# Minibinder design against a Prunus Agenet domain protein

The target is an Agenet domain-containing protein from Prunus.

Target sequence: MGFPRAKAFKEGKRVEVCSREDGFQGSYYGATILQNTGDNKYKVKYNRLVSEDDHSIPLEEVVEGDEIRPLPPLPPPKKTKAGFADGDRVDAFDNDGWWSGIITGKVGCYFGVYFETGHHIGYPERMLRHHMDWRNGEWFFYH

Starting binder: MLTKEEYRELNKSGRLQGPSGDKLSFDDLVKLYIEELRSEYPNISDEEIISKMMSLFKMPRAEAEAFLRKFQ

A model of the two together, with the target as the first chain:
Amino acid sequence: MGFPRAKAFKEGKRVEVCSREDGFQGSYYGATILQNTGDNKYKVKYNRLVSEDDHSIPLEEVVEGDEIRPLPPLPPPKKTKAGFADGDRVDAFDNDGWWSGIITGKVGCYFGVYFETGHHIGYPERMLRHHMDWRNGEWFFYH
Amino acid sequence: MLTKEEYRELNKSGRLQGPSGDKLSFDDLVKLYIEELRSEYPNISDEEIISKMMSLFKMPRAEAEAFLRKFQ
């Protein structure tokens, strides 16, 4: 079953790019829609990636509509309540993007996060968010 | 901030060396845990450490034994 067609994104909308490119699978990079270029493709400007030609300029590129999602509606969990538990699906902020993984445990102020790539890294809570999926125009939270 | 290609190489190599400053490699996370266990439980045995590592990190016994040897 393939992706349903993404809704049209308006110019100026803040989005996340969920690239299918090698080296970016399982990640979400923040961007802004610059232009709907037709054929379910969009020109975006990345928030934190820079151009190869001039590193002082944000990267702009055309991406497929099914590689784009809105910003997730994640109210930040309050630090005085349950944060993250073993087995939680999370995104860890690293390399200027969010990377999908699973909480494996807590040591001191760090949470271990296991990634599909086989990597396992400790992150402080502030670098984590609960993972949500965007499907058929709706948000899903699996807990 | 880096280019997409620079991050592609970091991401593919498993080297999480981007501008995120406050993270630990898994080796350092495991090392920290072993150090905390020894500090909290001065009489803890190697077998107890291995058991706790296996439980917390969901790792096979052989991997826990290797880490314990590494961080003697």

All structures and outcomes here come from computation, and no affinity has been measured.

## The binder's scaffold, loop and helix 2

The first variant carries A66E, in binder helix 4, and is compared with the starting design as its parent, meaning the best design so far. Of the two, neither is predicted to be the better binder. Position 66 makes no lasting contact with the target as alanine or glutamate, which probably explains why the added charge is tolerated. A backbone hydrogen bond from binder G18 to target N95 disappears at no apparent cost.

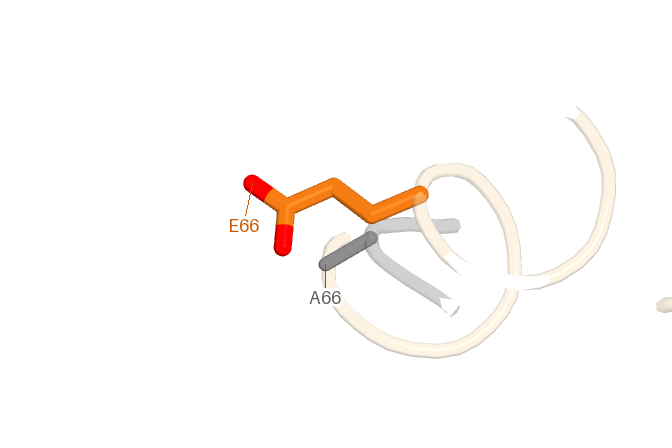
The A66E site, with no target residue close enough to draw; close-ups show the old side chain in gray, the new one in orange and target residues in blue. Dashes in these pictures mark polar contacts in a single prediction; the discussion ignores those that don't recur across predictions.

After L16R+L24Y, both in the loop between binder helices 1 and 2, the predicted interface is far less stable. In the parent, L16 rests against target D94 and I121, while L24 lies on target Y110 and shares a backbone hydrogen bond with target G122. The variant cannot be placed reliably on the target, so its contacts are unknown. A long cation or a bulky ring could each upset this loop, but their effects cannot be separated.

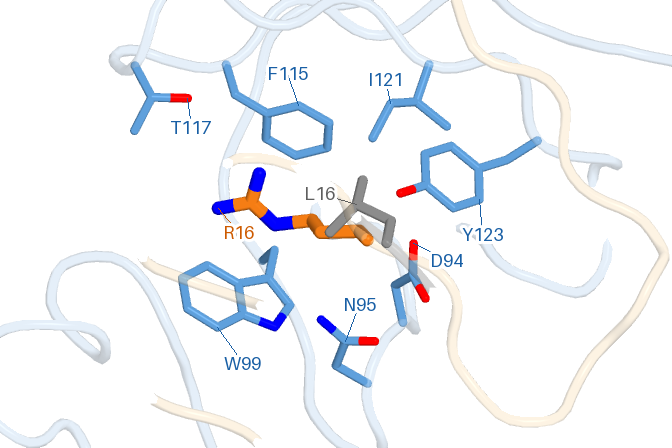
L16R beside target D94, N95, W99, F115, T117, I121 and Y123.

With L32W in helix 2, the binder is predicted to underperform the parent by a wide margin. L32 leans on target V107, a hydrophobic strand residue that binder L29, Y33, E36 and F57 also touch. No trustworthy pose emerges for the variant. Tryptophan keeps the position hydrophobic, so the likelier problem is fitting its large, rigid ring into a crowded spot.

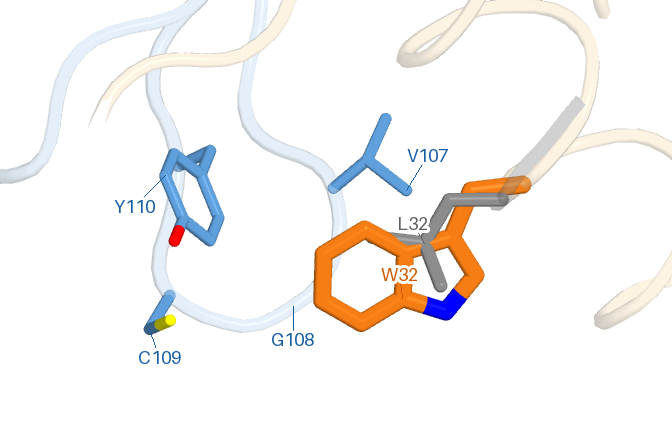
L32W beside target V107, G108, C109 and Y110.

The binder bearing L29T, a turn earlier in the same helix, is expected to stick to the target far worse than the parent. L29 covers target V107 and G122, and with threonine the binding mode becomes uncertain. Glycine leaves the strand surface open for a partner's side chain to fill. Threonine, being shorter, more polar and less suited to helices, probably fills it poorly.

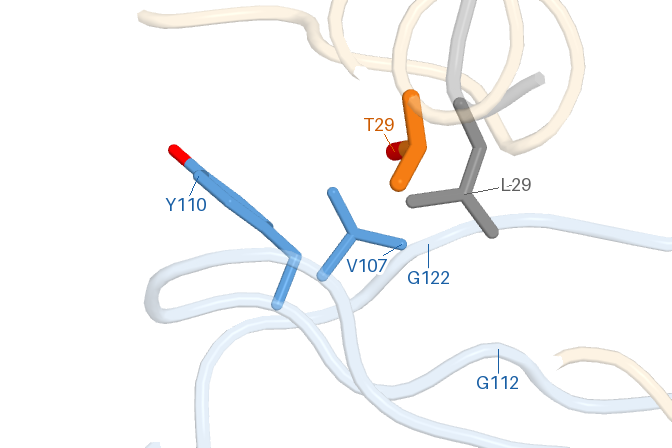
L29T beside target V107, Y110, G112 and G122.

For G14Y, in the binder loop, the model expects binding to hold. G14 only grazes target H119, and the tyrosine finds no consistent partner, so the added ring appears to contribute little. The bond from binder G18 to target N95 again drops out without consequence.

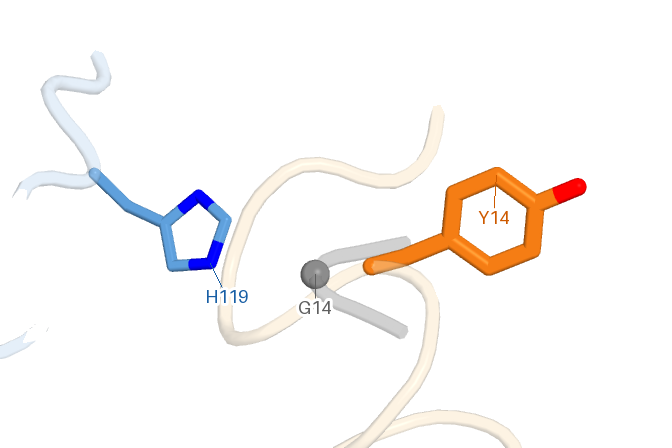
G14Y near target H119.

Between the parent and the E5L+E36H variant, the predicted better binder is the parent, by far. Binder E5, in helix 1, hydrogen-bonds through its backbone to target E52, and binder E36, in helix 2, lies against target V107. Both swaps remove a negative charge, but the variant has no dependable pose, and the old contacts do not reveal which swap matters.

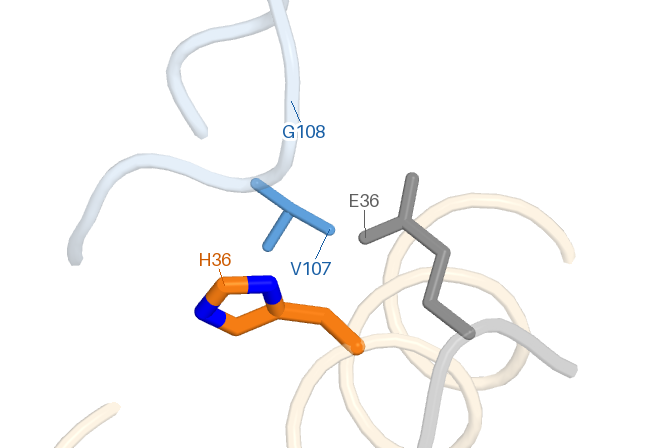
E36H beside target V107 and G108.

The modelled interface after D22E+L32N is much less stable. In the parent, binder loop residue D22 sits against target P124 and R126 and forms a salt bridge with the arginine. Glutamate keeps that charge on a longer arm, whereas asparagine at 32 puts a polar amide where leucine meets target V107. The model settles on no pose. Taken with L32W, this suggests that position 32 needs both moderate size and hydrophobicity, although D22E may share the blame.

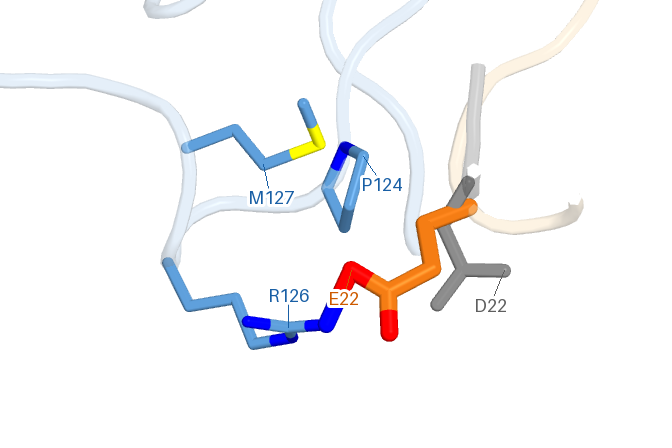
Binder swap D22E beside target P124, R126 and M127.

With K23G+L29N in place, predicted binding falls far short of the parent's, and the binder's placement is unreliable. Binder loop residue K23 normally lays its aliphatic stem along target I121 and Y123 and pairs its charge with target D94. Glycine can do neither and also loosens the loop. Asparagine at 29, like threonine, takes hydrophobic cover away from target V107 and G122. Either loss could be enough.

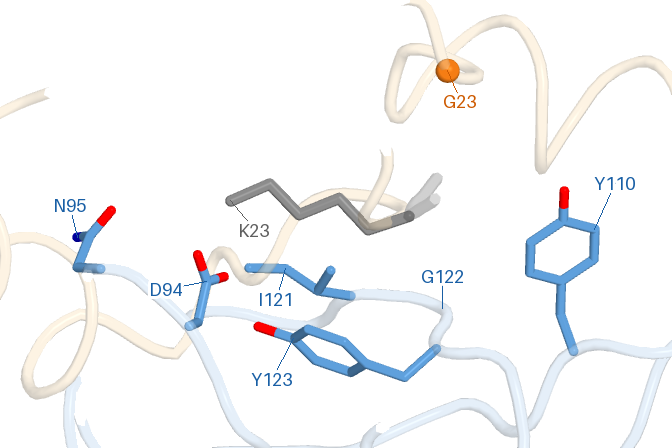
K23G, with the variant laid onto the parent's pose, beside target D94, N95, Y110, I121, G122 and Y123.

## The binder loop and its flanking helices

The binder bearing L16I is predicted to hold the target better than the parent, and it becomes the new parent. Oddly, the isoleucine keeps no regular contact with the target, where leucine touches D94 and I121. Elsewhere, binder L32 gains contact with target Y110, while binder D22 stops resting against target R126 and binder G18 loses its bond to target N95. The branched side chain may reshape the loop and let helix 2 seat differently, but the contacts at 16 do not explain the gain.

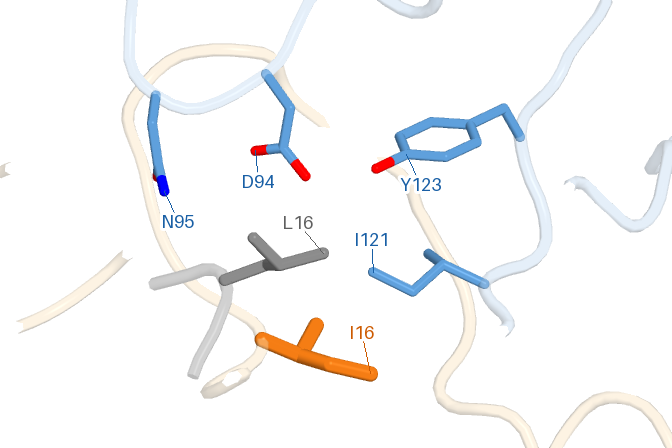
L16I near target D94, N95, I121 and Y123.

For Q17P, at the next loop position, computed binding stays about level, and the L16I parent is kept. The glutamine has no persistent target contact, and the proline just brushes target N95. The loop seems to accept a more constrained backbone here without profiting from it.

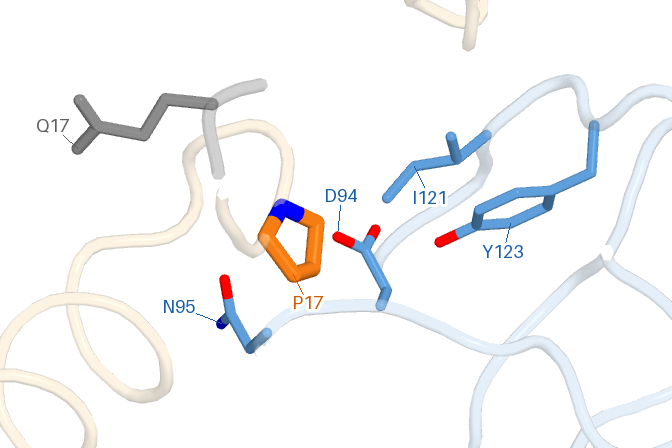
Q17P, with the old binder laid onto the new pose, near target D94, N95, I121 and Y123.

Of the parent and the D22N+E36R variant, the parent is the better binder in the prediction. In this parent, binder D22 hydrogen-bonds to target Y110, and the neutral asparagine bonds to target R126 instead. Binder E36 touches target V107 and hydrogen-bonds to the backbone of target G108, whereas arginine only lies against G108. Binder L32 also loses target Y110, though binder K4 picks up target L49. A looser hold around V107 and Y110 is a reasonable explanation, with neither swap singled out.

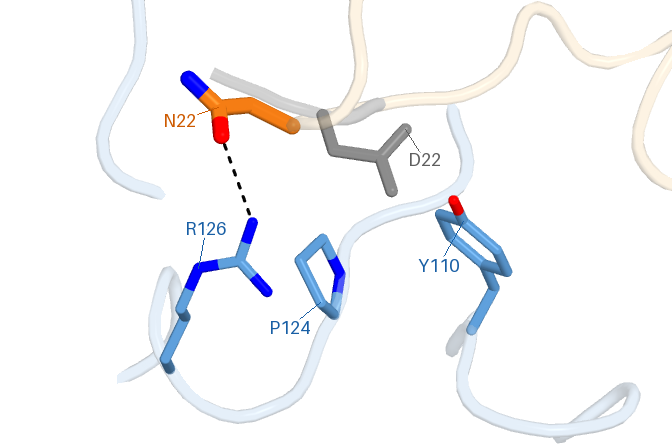
Binder swap D22N beside target Y110, P124 and R126.

The interface after E5S+I16E is predicted to be more stable, and both swaps are carried forward. S5 keeps the backbone hydrogen bond to target E52 and adds a side-chain one, replacing a like charge near that glutamate with a small donor. E16 makes contact with target I121, which the isoleucine does not. Binder R8 loses its contact with target F24. Both new interactions could help, and this variant cannot divide the credit.

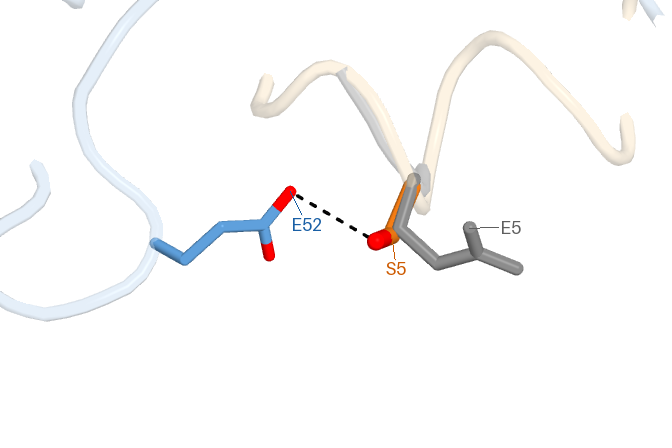
E5S beside target E52.

With S5E+F26L, the binder roughly matches its new parent in the model, and neither swap is kept. The restored glutamate hardly reaches target E52, although binder T3 now hydrogen-bonds to that residue. At the start of helix 2, L26 rests on target H120 as the phenylalanine does, and adds a backbone hydrogen bond to it. Binder R8 regains target F24, and binder R15 forms a salt bridge with target D94. These gains may offset the lost serine bonds, or the serine may matter little.

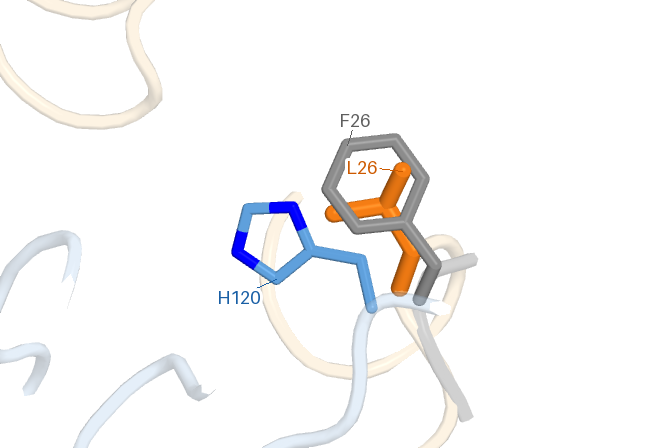
F26L beside target H120.

## Helix 3 and the target's strand surface

The binder bearing I50V is expected to stick about as well as the parent, which stays in place. Neither side chain at this helix 3 position engages the target, and the binder's fold presumably absorbs the loss of a methyl group.

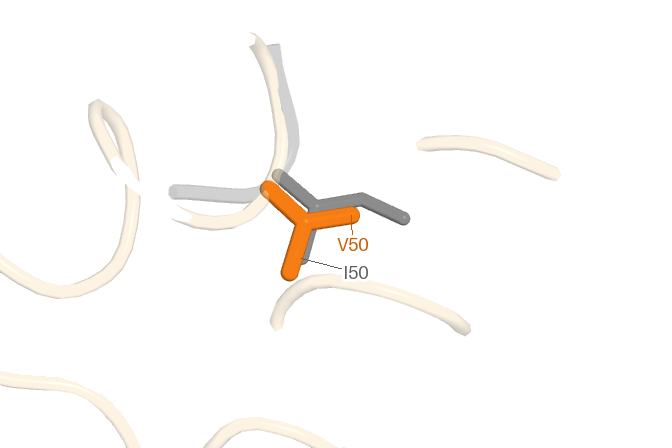
The I50V site, with no target residue close enough to draw.

For E16M+Y33L, the model expects binding to fall. M16 spreads over target D94, W99, F115 and I121, where the glutamate touches only I121. Binder R15, however, loses its contacts with target D94 and W99, so the methionine may simply displace a neighbor. In helix 2, L33 still meets target V107 as the tyrosine does, but binder F57 no longer reaches it. Either rearrangement could account for the drop, and broader contact at one residue does not guarantee a better design.

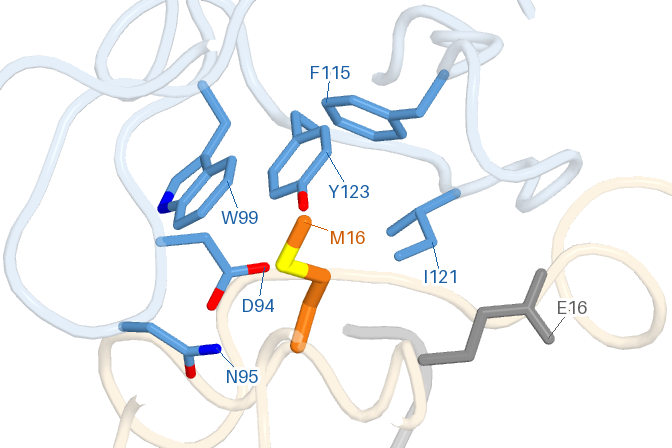
E16M, with the old binder laid onto the new pose, beside target D94, N95, W99, F115, I121 and Y123.

Between the parent and the K12H+L24M variant, the prediction prefers the parent. Binder K12, in helix 1, lies against target D22 and G23 and forms a salt bridge with that aspartate. The shorter, mostly neutral histidine gives this up and only skims target H119. Binder M24 preserves the leucine's contact with target Y110 and its backbone bond to target G122. Binder E16 loses target I121, while binder K4, R8 and L29 gain target L49, F24 and Y110, respectively. The missing salt bridge is the most obvious suspect, though K12H is not tested alone.

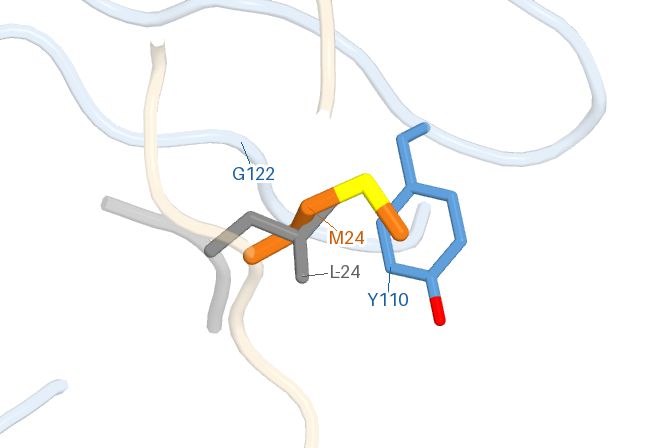
L24M beside target Y110 and G122.

After K31R+L56F, the computed interface is more stable, and both swaps are kept. Position 31, in helix 2, stays clear of the target as lysine or arginine. In helix 3, L56 has only glancing contact with target T104, G105 and V107, whereas the phenylalanine settles onto G105 and V107. Binder F57 loses its contact with V107, and binder E36 its bond to the target G108 backbone. A flat ring suits the open surface over a strand glycine, so L56F is the likelier contributor, but an indirect effect of K31R cannot be excluded.

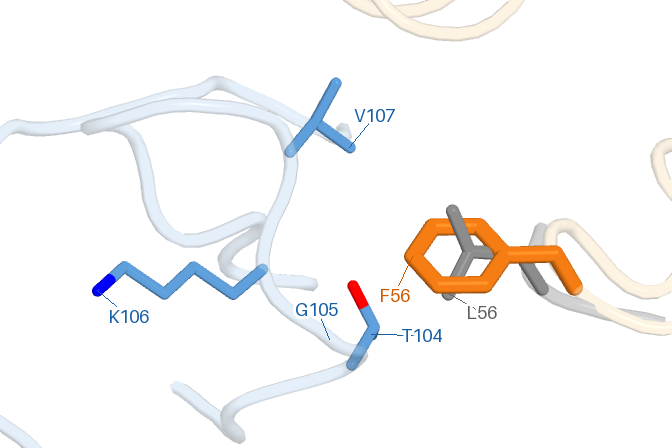
L56F beside target T104, G105, K106 and V107.

## What the target wants from a binder

The best design overall differs from the start by E5S+L16E+K31R+L56F. It is predicted to bind far better than the starting design, and its interface is modelled with confidence.

Final binder: MLTKSEYRELNKSGREQGPSGDKLSFDDLVRLYIEELRSEYPNISDEEIISKMMSFFKMPRAEAEAFLRKFQ

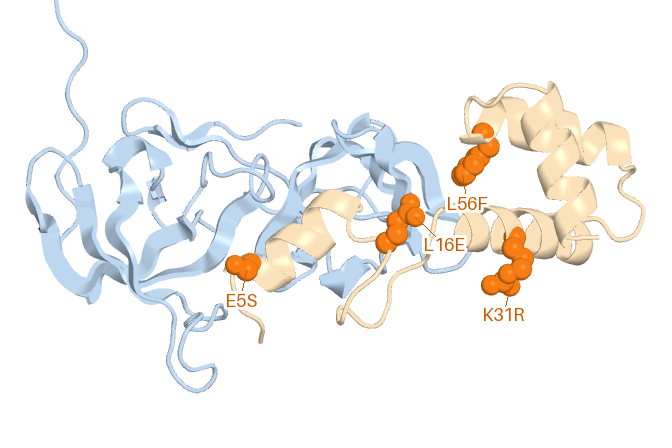
The whole final complex, with the target in pale blue, the binder in pale orange and side chains that differ from the start as orange spheres.

The predictions favor a close hydrophobic fit around target G105, V107, Y110 and G122. Binder L29 and L32 are central to it, joined by Y33 and an aromatic ring at 56. Threonine at 29 and tryptophan at 32 each sharply lower predicted binding on their own, and asparagine at either position appears only in much poorer variants.

In the binder loop, the favored designs keep an aspartate at 22 near target Y110 and R126, a lysine at 23 paired with target D94, and a leucine at 24 whose backbone bonds to target G122. That evidence comes from paired swaps, as does the support for glutamate at 16. Binder F26 covers target H120, though leucine appears workable there.

Helix 1 meets acidic target loops and a nearby strand. Binder K4 pairs with target E21 and E61, R8 with target E21, and K12 with target D22, while binder Y7 and N11 hydrogen-bond to target D96 and N95. Of these, only K12 is varied, so the case for the others rests on modelled contacts. A small donor at 5 suits target E52 but may be dispensable.

The swaps at binder positions 14, 17, 50 and 66 make little difference. The predictions mainly argue against adding polarity or excess bulk at 29 and 32, and against stripping away the charges that pair with the target.